# Substitutions in a minibinder against a Filifactor alocis methyltransferase

The target is methylated-DNA--protein-cysteine methyltransferase from Filifactor alocis.

Target sequence: MKYYQIYTFDIIGTITAIATEDYITHLSFADRSSFFHPSSEKLEQRETALLKQLNRQLWEYVRKERTVFTVPFSAKGTPFQEKVWHQLCQIPYGCTETYKEIAVAIGNQQASRAVGMANNKNPISILIPCHRVIGSNGSPVGYAGGLDKKIQLLYLEGNNYVYR

Starting binder: MKELMEVVTEEERKALYKTKRKLFKLYKQYVEAEDEGKSEKYIQSLLIQIDEVWDYLEDLFGKLQKKHFGEPRFSIYEFLGFKDE

Predicted complex (target, then binder):
């Protein structure tokens, strides 16, 4: 059984969150809400204790009061995707890494584009910080939530990234 | 993205989506090969094919944006993540 709730925050806008009783499974911006599938799984709109905790932490994050999330989450994907997403979680708040650096870290420096495709499939935005991955030239490319969202998240975290 | 998809011709749209499907099929094969521990040579051949299709898609996508907008507006990643209605 999965539950969902929709929250609206200053700066980053409207977010849909989906969770089981035990962990967050999806977190996406409204303009990229393609993961909202009530017909594929039993899904009920209900603010559980976990979703309430997530909401509090997201407000703290938006207000620059939180740099690390402690809500439990689980992203399901292929083993390759999960390896990439795990590596994304190692990028500290306020830091960035390139797609190539992630590819090297997972053991295949030739797989930068496959890493980019896995990064683009991240089901749990913000908690799995795919916005912290940038191109080799330092450009904030390749974000499923849209380029403006990526820039907003990087700016919130203290990266004065203004390049297009 | 929707703005670009609204102005491309039917032929241009078909070319974009045909190439995107080919790229995702290769990506899926690569992921399966990694997970199954296939030979290094086979895995590398898939990465080379992904690079070739990616370069083609990036060139096609860039040319279409120049044709219809006069300038690049979206990254290839925005197209790869775009869901058509």
């Amino acid at each position: 059984m999965k539950y969902y709730q929709i929250y609206t925050f200053d700066i980053i806008g409207t977010i849909t969150a989906i969770a089981t009783e035990d962990y967050i499974t999806h977190l996406s911006f409204a303009d990229r809400s393609s993961f909202f599938h009530p017909s594929s799984e039993k899904l009920e709109q209900r603010e559980t204790a976990l979703l309430k905790q997530l909401n509090r932490q997201l407000w703290e994050y938006v207000r620059k009061e939180r740099t690390v999330f402690t809500v439990p989450f689980s992203a399901k994907g292929t083993p390759f995707q999960e390896k990439v997403w795990h590596q994304l979680c190692q990028i500290p708040y306020g830091c960035t890494e390139t797609y190539k650096e992630i590819a090297v870290a997972i053991g295949n420096q030739q797989a930068s584009r496959a890493v980019g495709m896995a990064n683009n499939k991240n089901p749990i935005s913000i908690l799995i910080p795919c916005h912290r991955v940038i191109g080799s030239n330092g450009s904030p490319v390749g974000y499923a939530g849209g380029l403006d969202k990526k820039i907003q998240l990087l700016y919130l975290e203290g990266n004065n990234y203004v390049y297009r | 993205m929707k703005e670009l998809m609204e102005v491309v011709t039917e032929e241009e749209r078909k070319a974009l989506y045909k190439t995107k499907r080919k790229l995702f099929k290769l990506y899926k094969q690569y992921v399966e090969a990694e997970d199954e521990g296939k030979s290094e040579k086979y895995i590398q051949s898939l990465l080379i094919q992904i690079d070739e299709v990616w370069d083609y898609l990036e060139d096609l996508f860039g040319k279409l944006q120049k044709k219809h907008f006069g300038e690049p507006r979206f990254s290839i990643y925005e197209f790869l993540g775009f869901k058509d209605e």

All structures and binding changes here are computational predictions, not experimental observations.

## Round 1: Glu58Tyr

Binder Glu58, on helix 3, only grazes target Arg113. Per the model, Glu58Tyr probably impairs recognition of the target severely. No reliable pose emerges, so the reason is a guess: swapping an acid for a bulky ring may be unwelcome beside that arginine. The starting design remains the parent.

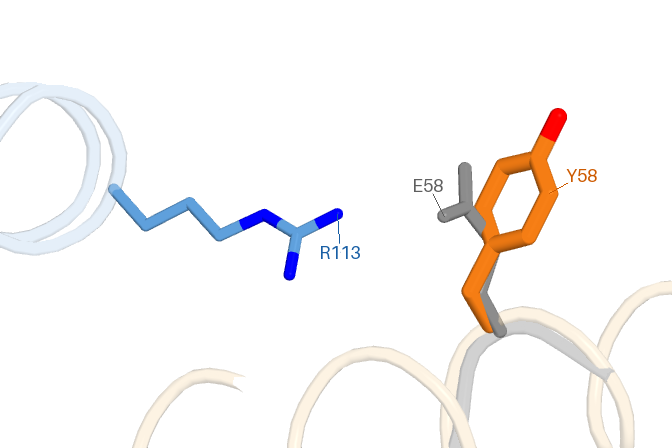
Glu58Tyr overlaid on the parent's pose near target Arg113, with the old side chain gray, the new one orange and the target blue. Only one of the repeated predictions is pictured each time, with dashes for its possible hydrogen bonds; some don't hold up in repeat predictions, and the text doesn't count them.

## Round 2: Val31Met

Binder Val31, on helix 2, rests against target Thr78 and Phe80. Carrying Val31Met, the binder is expected to attach more firmly. Methionine keeps those contacts and adds target Gln81, suggesting that a longer, flexible nonpolar chain fills this spot better. This becomes the parent.

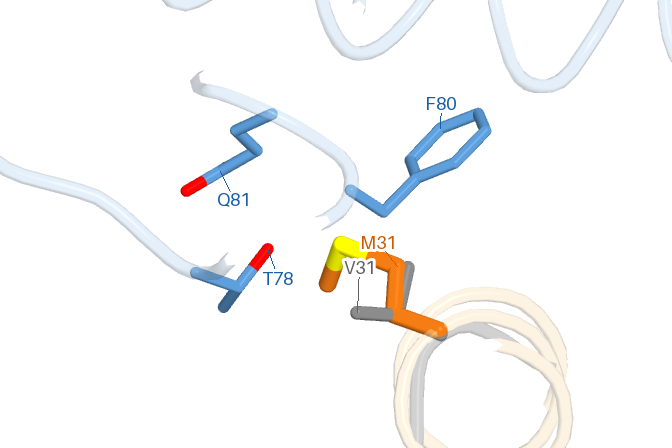
Val31Met with target Thr78, Phe80 and Gln81.

## Round 3: Phe74Leu/Leu80Val

Binder Phe74 lies in a loop without steady target contact, while Leu80, on helix 4, brushes target Asn120. The pair weakens the predicted interaction and is dropped.

Leu74 just reaches target Ala144, Val80 skims Met117 and Asn120, and binder Tyr30 gains a hydrogen bond to target Asn108. These contacts don't explain the decline, though smaller side chains might support the binder's own fold less well.

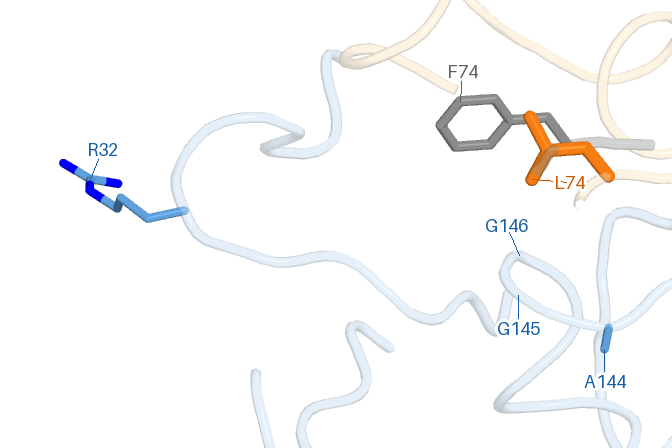
Phe74Leu with target Arg32, Ala144, Gly145 and Gly146.

## Round 4: Tyr27Phe

Binder Tyr27, on helix 2, lies against target Ala114 and Met117 and hydrogen-bonds to the backbone of Ala118. In the Tyr27Phe mutant, computed binding is greatly diminished, so the parent stays.

The ring now meets target Arg113, Ala114 and Met117, but the hydrogen bond is gone and the pose shifts. Binder Leu23 and Trp54 lose target Met117, and binder Tyr77 loses Gly116, although binder Phe82 picks up Met117 and Asn120. The hydroxyl probably helps hold the binder in register.

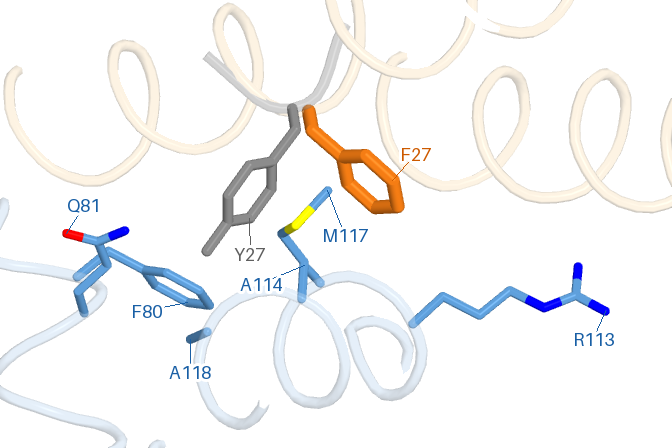
Tyr27Phe among target Phe80, Arg113, Ala114, Met117 and Ala118.

## Round 5: Tyr17Phe/Tyr30Phe/Glu32Lys

Of these binder residues on helix 2, only Tyr30 steadily touches the target, at Phe80 and Ala114. Introducing the trio raises predicted affinity, making this the parent.

Phe30 keeps the same partners, Phe17 and Lys32 make no lasting contact, and binder Glu34 gains a salt bridge to target Lys83. A plain ring may suit that nonpolar patch, but no single substitution can take the credit.

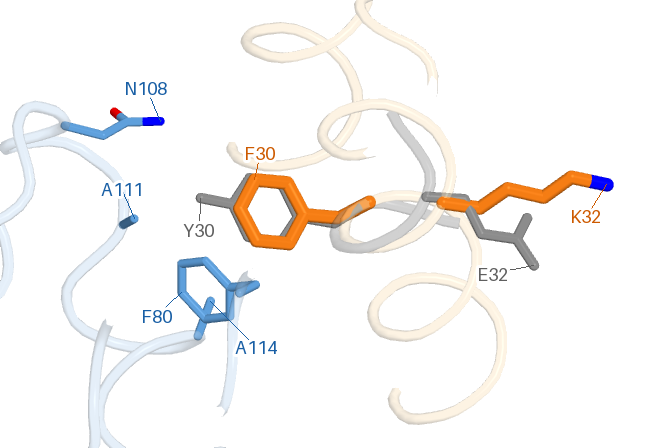
Tyr30Phe and Glu32Lys with target Phe80, Asn108, Ala111 and Ala114.

## Round 6: Ser75Arg

Binder Ser75 is a loop residue with no regular target partner. The Ser75Arg form is modelled to grip less tightly and is set aside.

Arginine reaches target Tyr163 and the pose moves, with binder Phe82 meeting target Asn120 and binder Tyr77 leaving Gly116. The new contact may come at the cost of seating helix 4 less well.

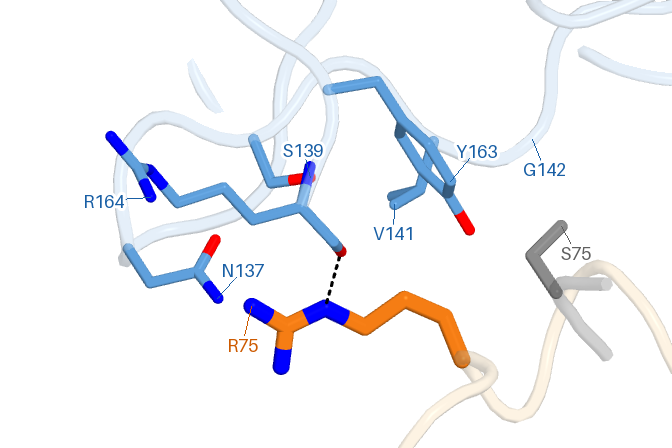
Ser75Arg near target Asn137, Ser139, Val141, Gly142, Tyr163 and Arg164.

## Round 7: Glu34Val/Gln44Asn/Asp51Asn

Binder Glu34 pairs with target Lys83. On helix 3, Gln44 touches target Gln110, and Asp51 holds target Arg113 through a salt bridge and a backbone hydrogen bond. Per the model, these substitutions probably impair recognition, so none is kept.

Val34 loses steady contact, Asn44 hydrogen-bonds to target Asn108, and Asn51 bonds to the Gln110 backbone while merely resting against Arg113. Binder Met31 also leaves target Phe80. Neutral hydrogen bonds seem a poor exchange for the charge pairs.

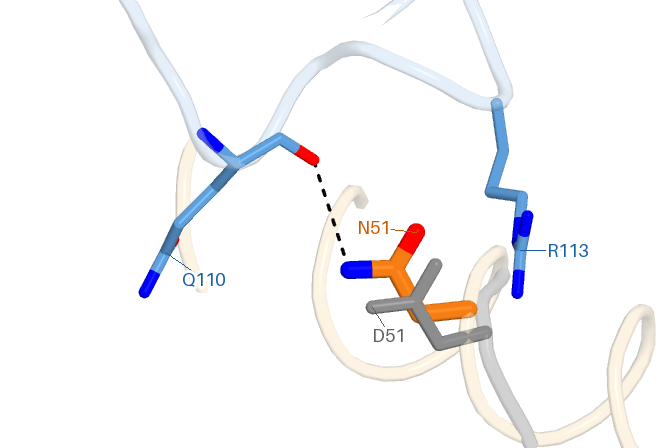
Asp51Asn with target Gln110 and Arg113.

## Round 8: Met31Thr

Binder Met31 covers target Thr78, Phe80 and Gln81. With Met31Thr, the binder is predicted to attach far less firmly, and methionine stays.

Threonine retains only Thr78. The pose shifts, bringing binder Glu34 onto target Phe80 and binder Phe82 onto Asn120, and taking binder Tyr77 off Gly116. Together with the valine result, this suggests the position rewards reach and nonpolar surface.

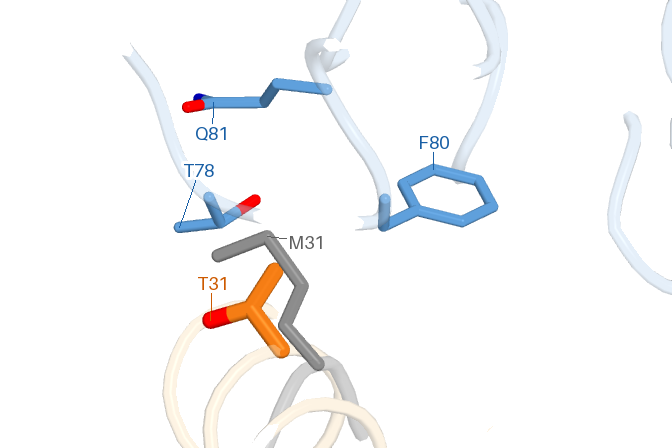
Met31Thr with target Thr78, Phe80 and Gln81.

## Round 9: Val7Ile

Binder Val7, on helix 1, has no steady contact with the target. Val7Ile leaves the predicted interaction essentially alone. Isoleucine makes no contact either, as seems reasonable for a conservative swap outside the interface. The parent keeps valine.

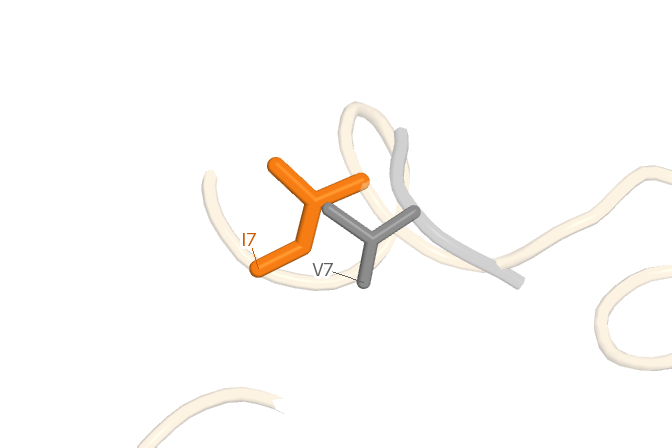
Val7Ile, with no target residue close enough to draw.

## Round 10: Tyr27Phe/Asp51Asn

In this parent, binder Tyr27 touches target Phe80, Ala114 and Met117 and bonds to the Ala118 backbone, while binder Asp51 holds target Arg113. The double mutant shows diminished binding in the model and is discarded.

Phe27 again loses the hydrogen bond and meets Arg113, and Asn51 trades Arg113 for hydrogen bonds to target Gln110. In the shifted pose, binder Met31 loses target Phe80 and binder Tyr77 loses Gly116. The resemblance to round 4 suggests the missing hydroxyl contributes, though the lost charge may too.

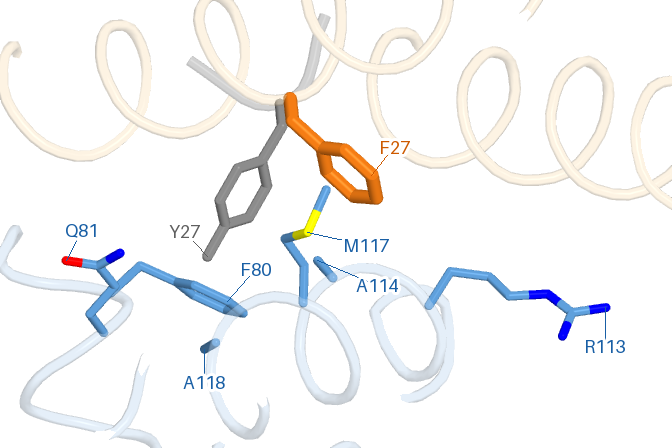
Tyr27Phe among target Phe80, Gln81, Arg113, Ala114, Met117 and Ala118.

## Round 11: Ile43Asn/Leu47Phe

On binder helix 3, Ile43 brushes target Asn108 and Leu47 sits against Gln110 and Ala111. Introducing the pair sharply lowers predicted affinity, leaving the parent unchanged.

Asn43 has no steady partner, and Phe47 adds Asn108 to leucine's contacts. Binder Glu34 replaces Met31 against target Phe80. The larger ring may crowd this edge, or the polar Asn43 may unsettle the binder's helices.

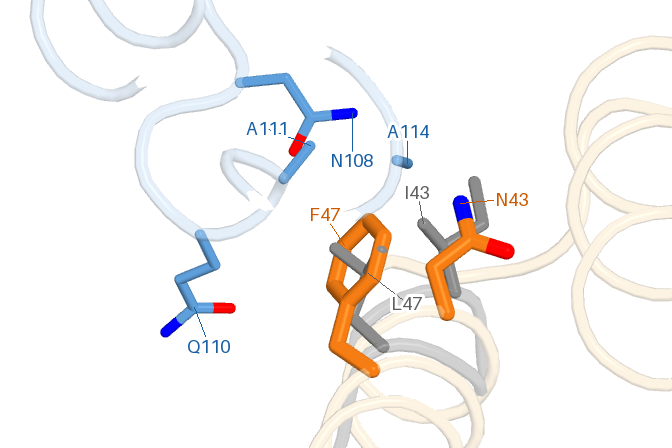
Leu47Phe and Ile43Asn with target Asn108, Gln110, Ala111 and Ala114.

## Round 12: Glu34Arg/Gln44His/Ile50Thr

Binder Glu34 bridges to target Lys83, Gln44 meets target Gln110, and Ile50, on helix 3, grazes target Arg113. This form is expected to grip much less tightly and is rejected.

The model cannot place it with confidence. Repulsion between Arg34 and target Lys83 is plausible, but the other substitutions may share the blame.

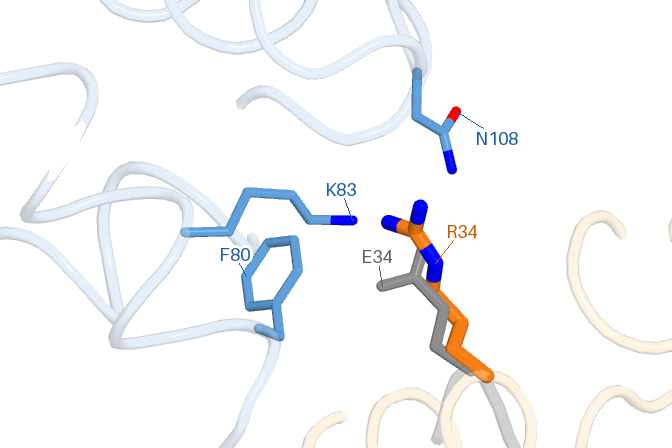
Glu34Arg overlaid on the parent's pose near target Phe80, Lys83 and Asn108.

## Round 13: Glu34Gln/Gln44Arg/Asp55Ala

Binder Glu34 and Gln44 contact target Lys83 and Gln110 respectively, and Asp55, on helix 3, forms a salt bridge with target Arg113. Per the model, this combination probably impairs recognition badly, so the parent stands.

Again there is no trustworthy pose. Removing acids and adding an arginine likely spoils the charge match with this basic surface.

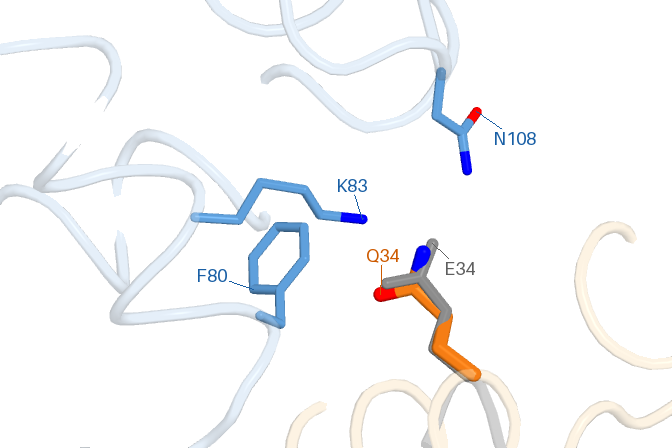
Glu34Gln overlaid on the parent's pose near target Phe80, Lys83 and Asn108.

## Round 14: Leu26Ile/Ile48Lys

Neither binder Leu26, on helix 2, nor Ile48, on helix 3, touches the target steadily. Carrying both substitutions, the binder is predicted to attach more firmly, and it becomes the parent.

The new side chains also stay clear, but binder Glu34 and Gln44 gain hydrogen bonds to target Asn108. The benefit is presumably indirect, perhaps through how the helices settle together.

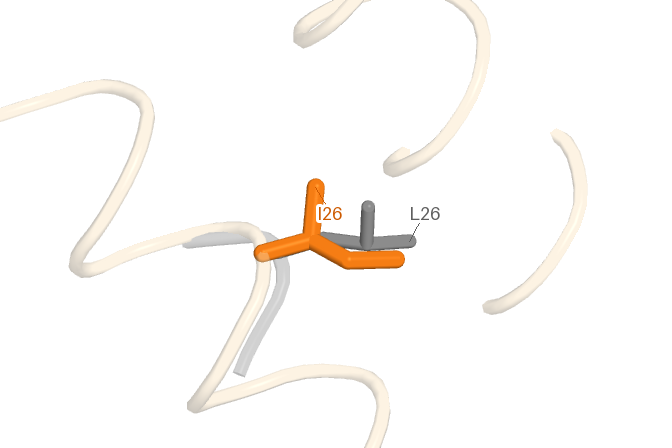
Leu26Ile, with no target residue within drawing range.

## Round 15: Asp35Ile/Gly81Thr

Binder Asp35, on helix 2, leans on target Pro79, and Gly81, on helix 4, lightly touches target Asn120. Together the substitutions weaken the computed interaction and are not retained.

Each new residue keeps the same partner, yet binder Tyr27 loses target Phe80, and binder Glu34 loses its bonds to Lys83 and Asn108. Ile35 may disturb its neighbor Glu34, though Thr81 cannot be excluded.

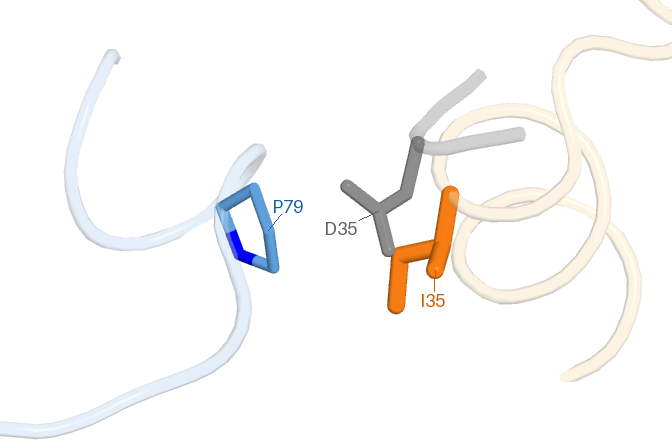
Asp35Ile beside target Pro79.

## Round 16: Gln44Arg/Tyr77Phe

Binder Gln44 touches target Gln110 and hydrogen-bonds to Asn108. Binder Tyr77, on helix 4, nestles against target Tyr99, Gly116, Asn120 and Gly142, with a backbone hydrogen bond to Asn120. In this mutant, predicted binding is roughly preserved, and the parent stays.

Phe77 keeps all those interactions, so its hydroxyl looks dispensable. Arg44 retains Gln110 but loses Asn108, and binder Tyr27 leaves target Phe80. Tolerance of Arg44 here points toward the lost acids as the trouble in round 13.

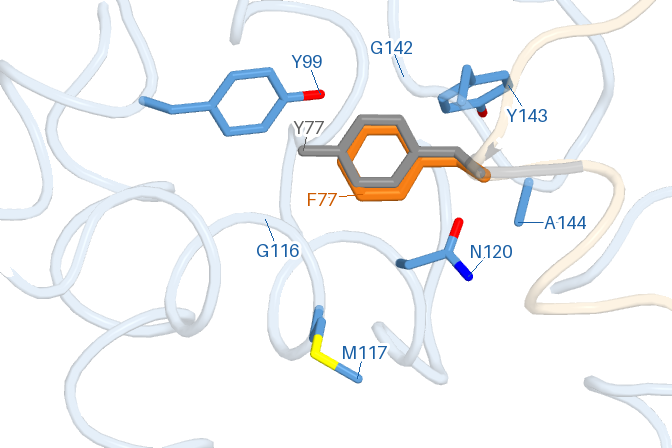
Tyr77Phe among target Tyr99, Gly116, Asn120 and Gly142.

## The best design

The round 14 design carries Tyr17Phe/Leu26Ile/Tyr30Phe/Val31Met/Glu32Lys/Ile48Lys. It is predicted to bind far better than the start, with a confidently modelled interface.

Final binder: MKELMEVVTEEERKALFKTKRKLFKIYKQFMKAEDEGKSEKYIQSLLKQIDEVWDYLEDLFGKLQKKHFGEPRFSIYEFLGFKDE

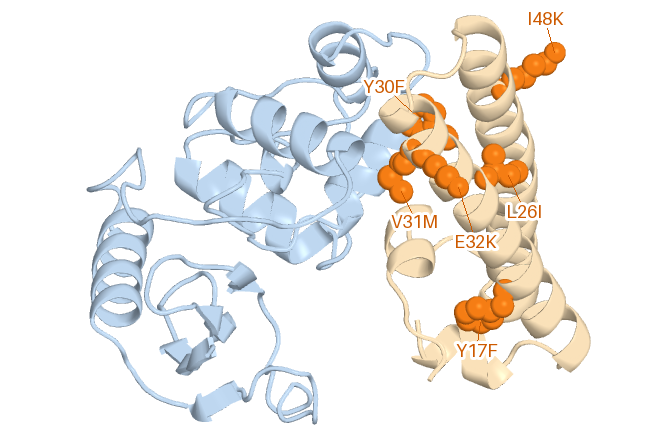
The final complex, with the target pale blue, the binder pale orange and the substituted side chains as orange spheres.

## What this target wants

The predictions favor nonpolar cover over target Phe80, Ala114 and Met117, supplied by binder Leu23, Phe24, Tyr27, Phe30, Met31 and Trp54. The clearest single-substitution evidence supports tyrosine at 27, whose hydroxyl can reach the target's Ala118 backbone, and a long nonpolar chain at 31.

Around that patch, they favor acids at binder 34, facing target Lys83, and at 51 and 55, facing Arg113, although these were only changed in combinations. Leucine suits binder 47, either aromatic ring tried fits at 77, and 44 appears to accept glutamine or arginine.

The modelled results argue against stripping those acids, shortening residue 31, or placing tyrosine at 58 or arginine at 75. A new contact is of little apparent value when it pulls the established ones out of place.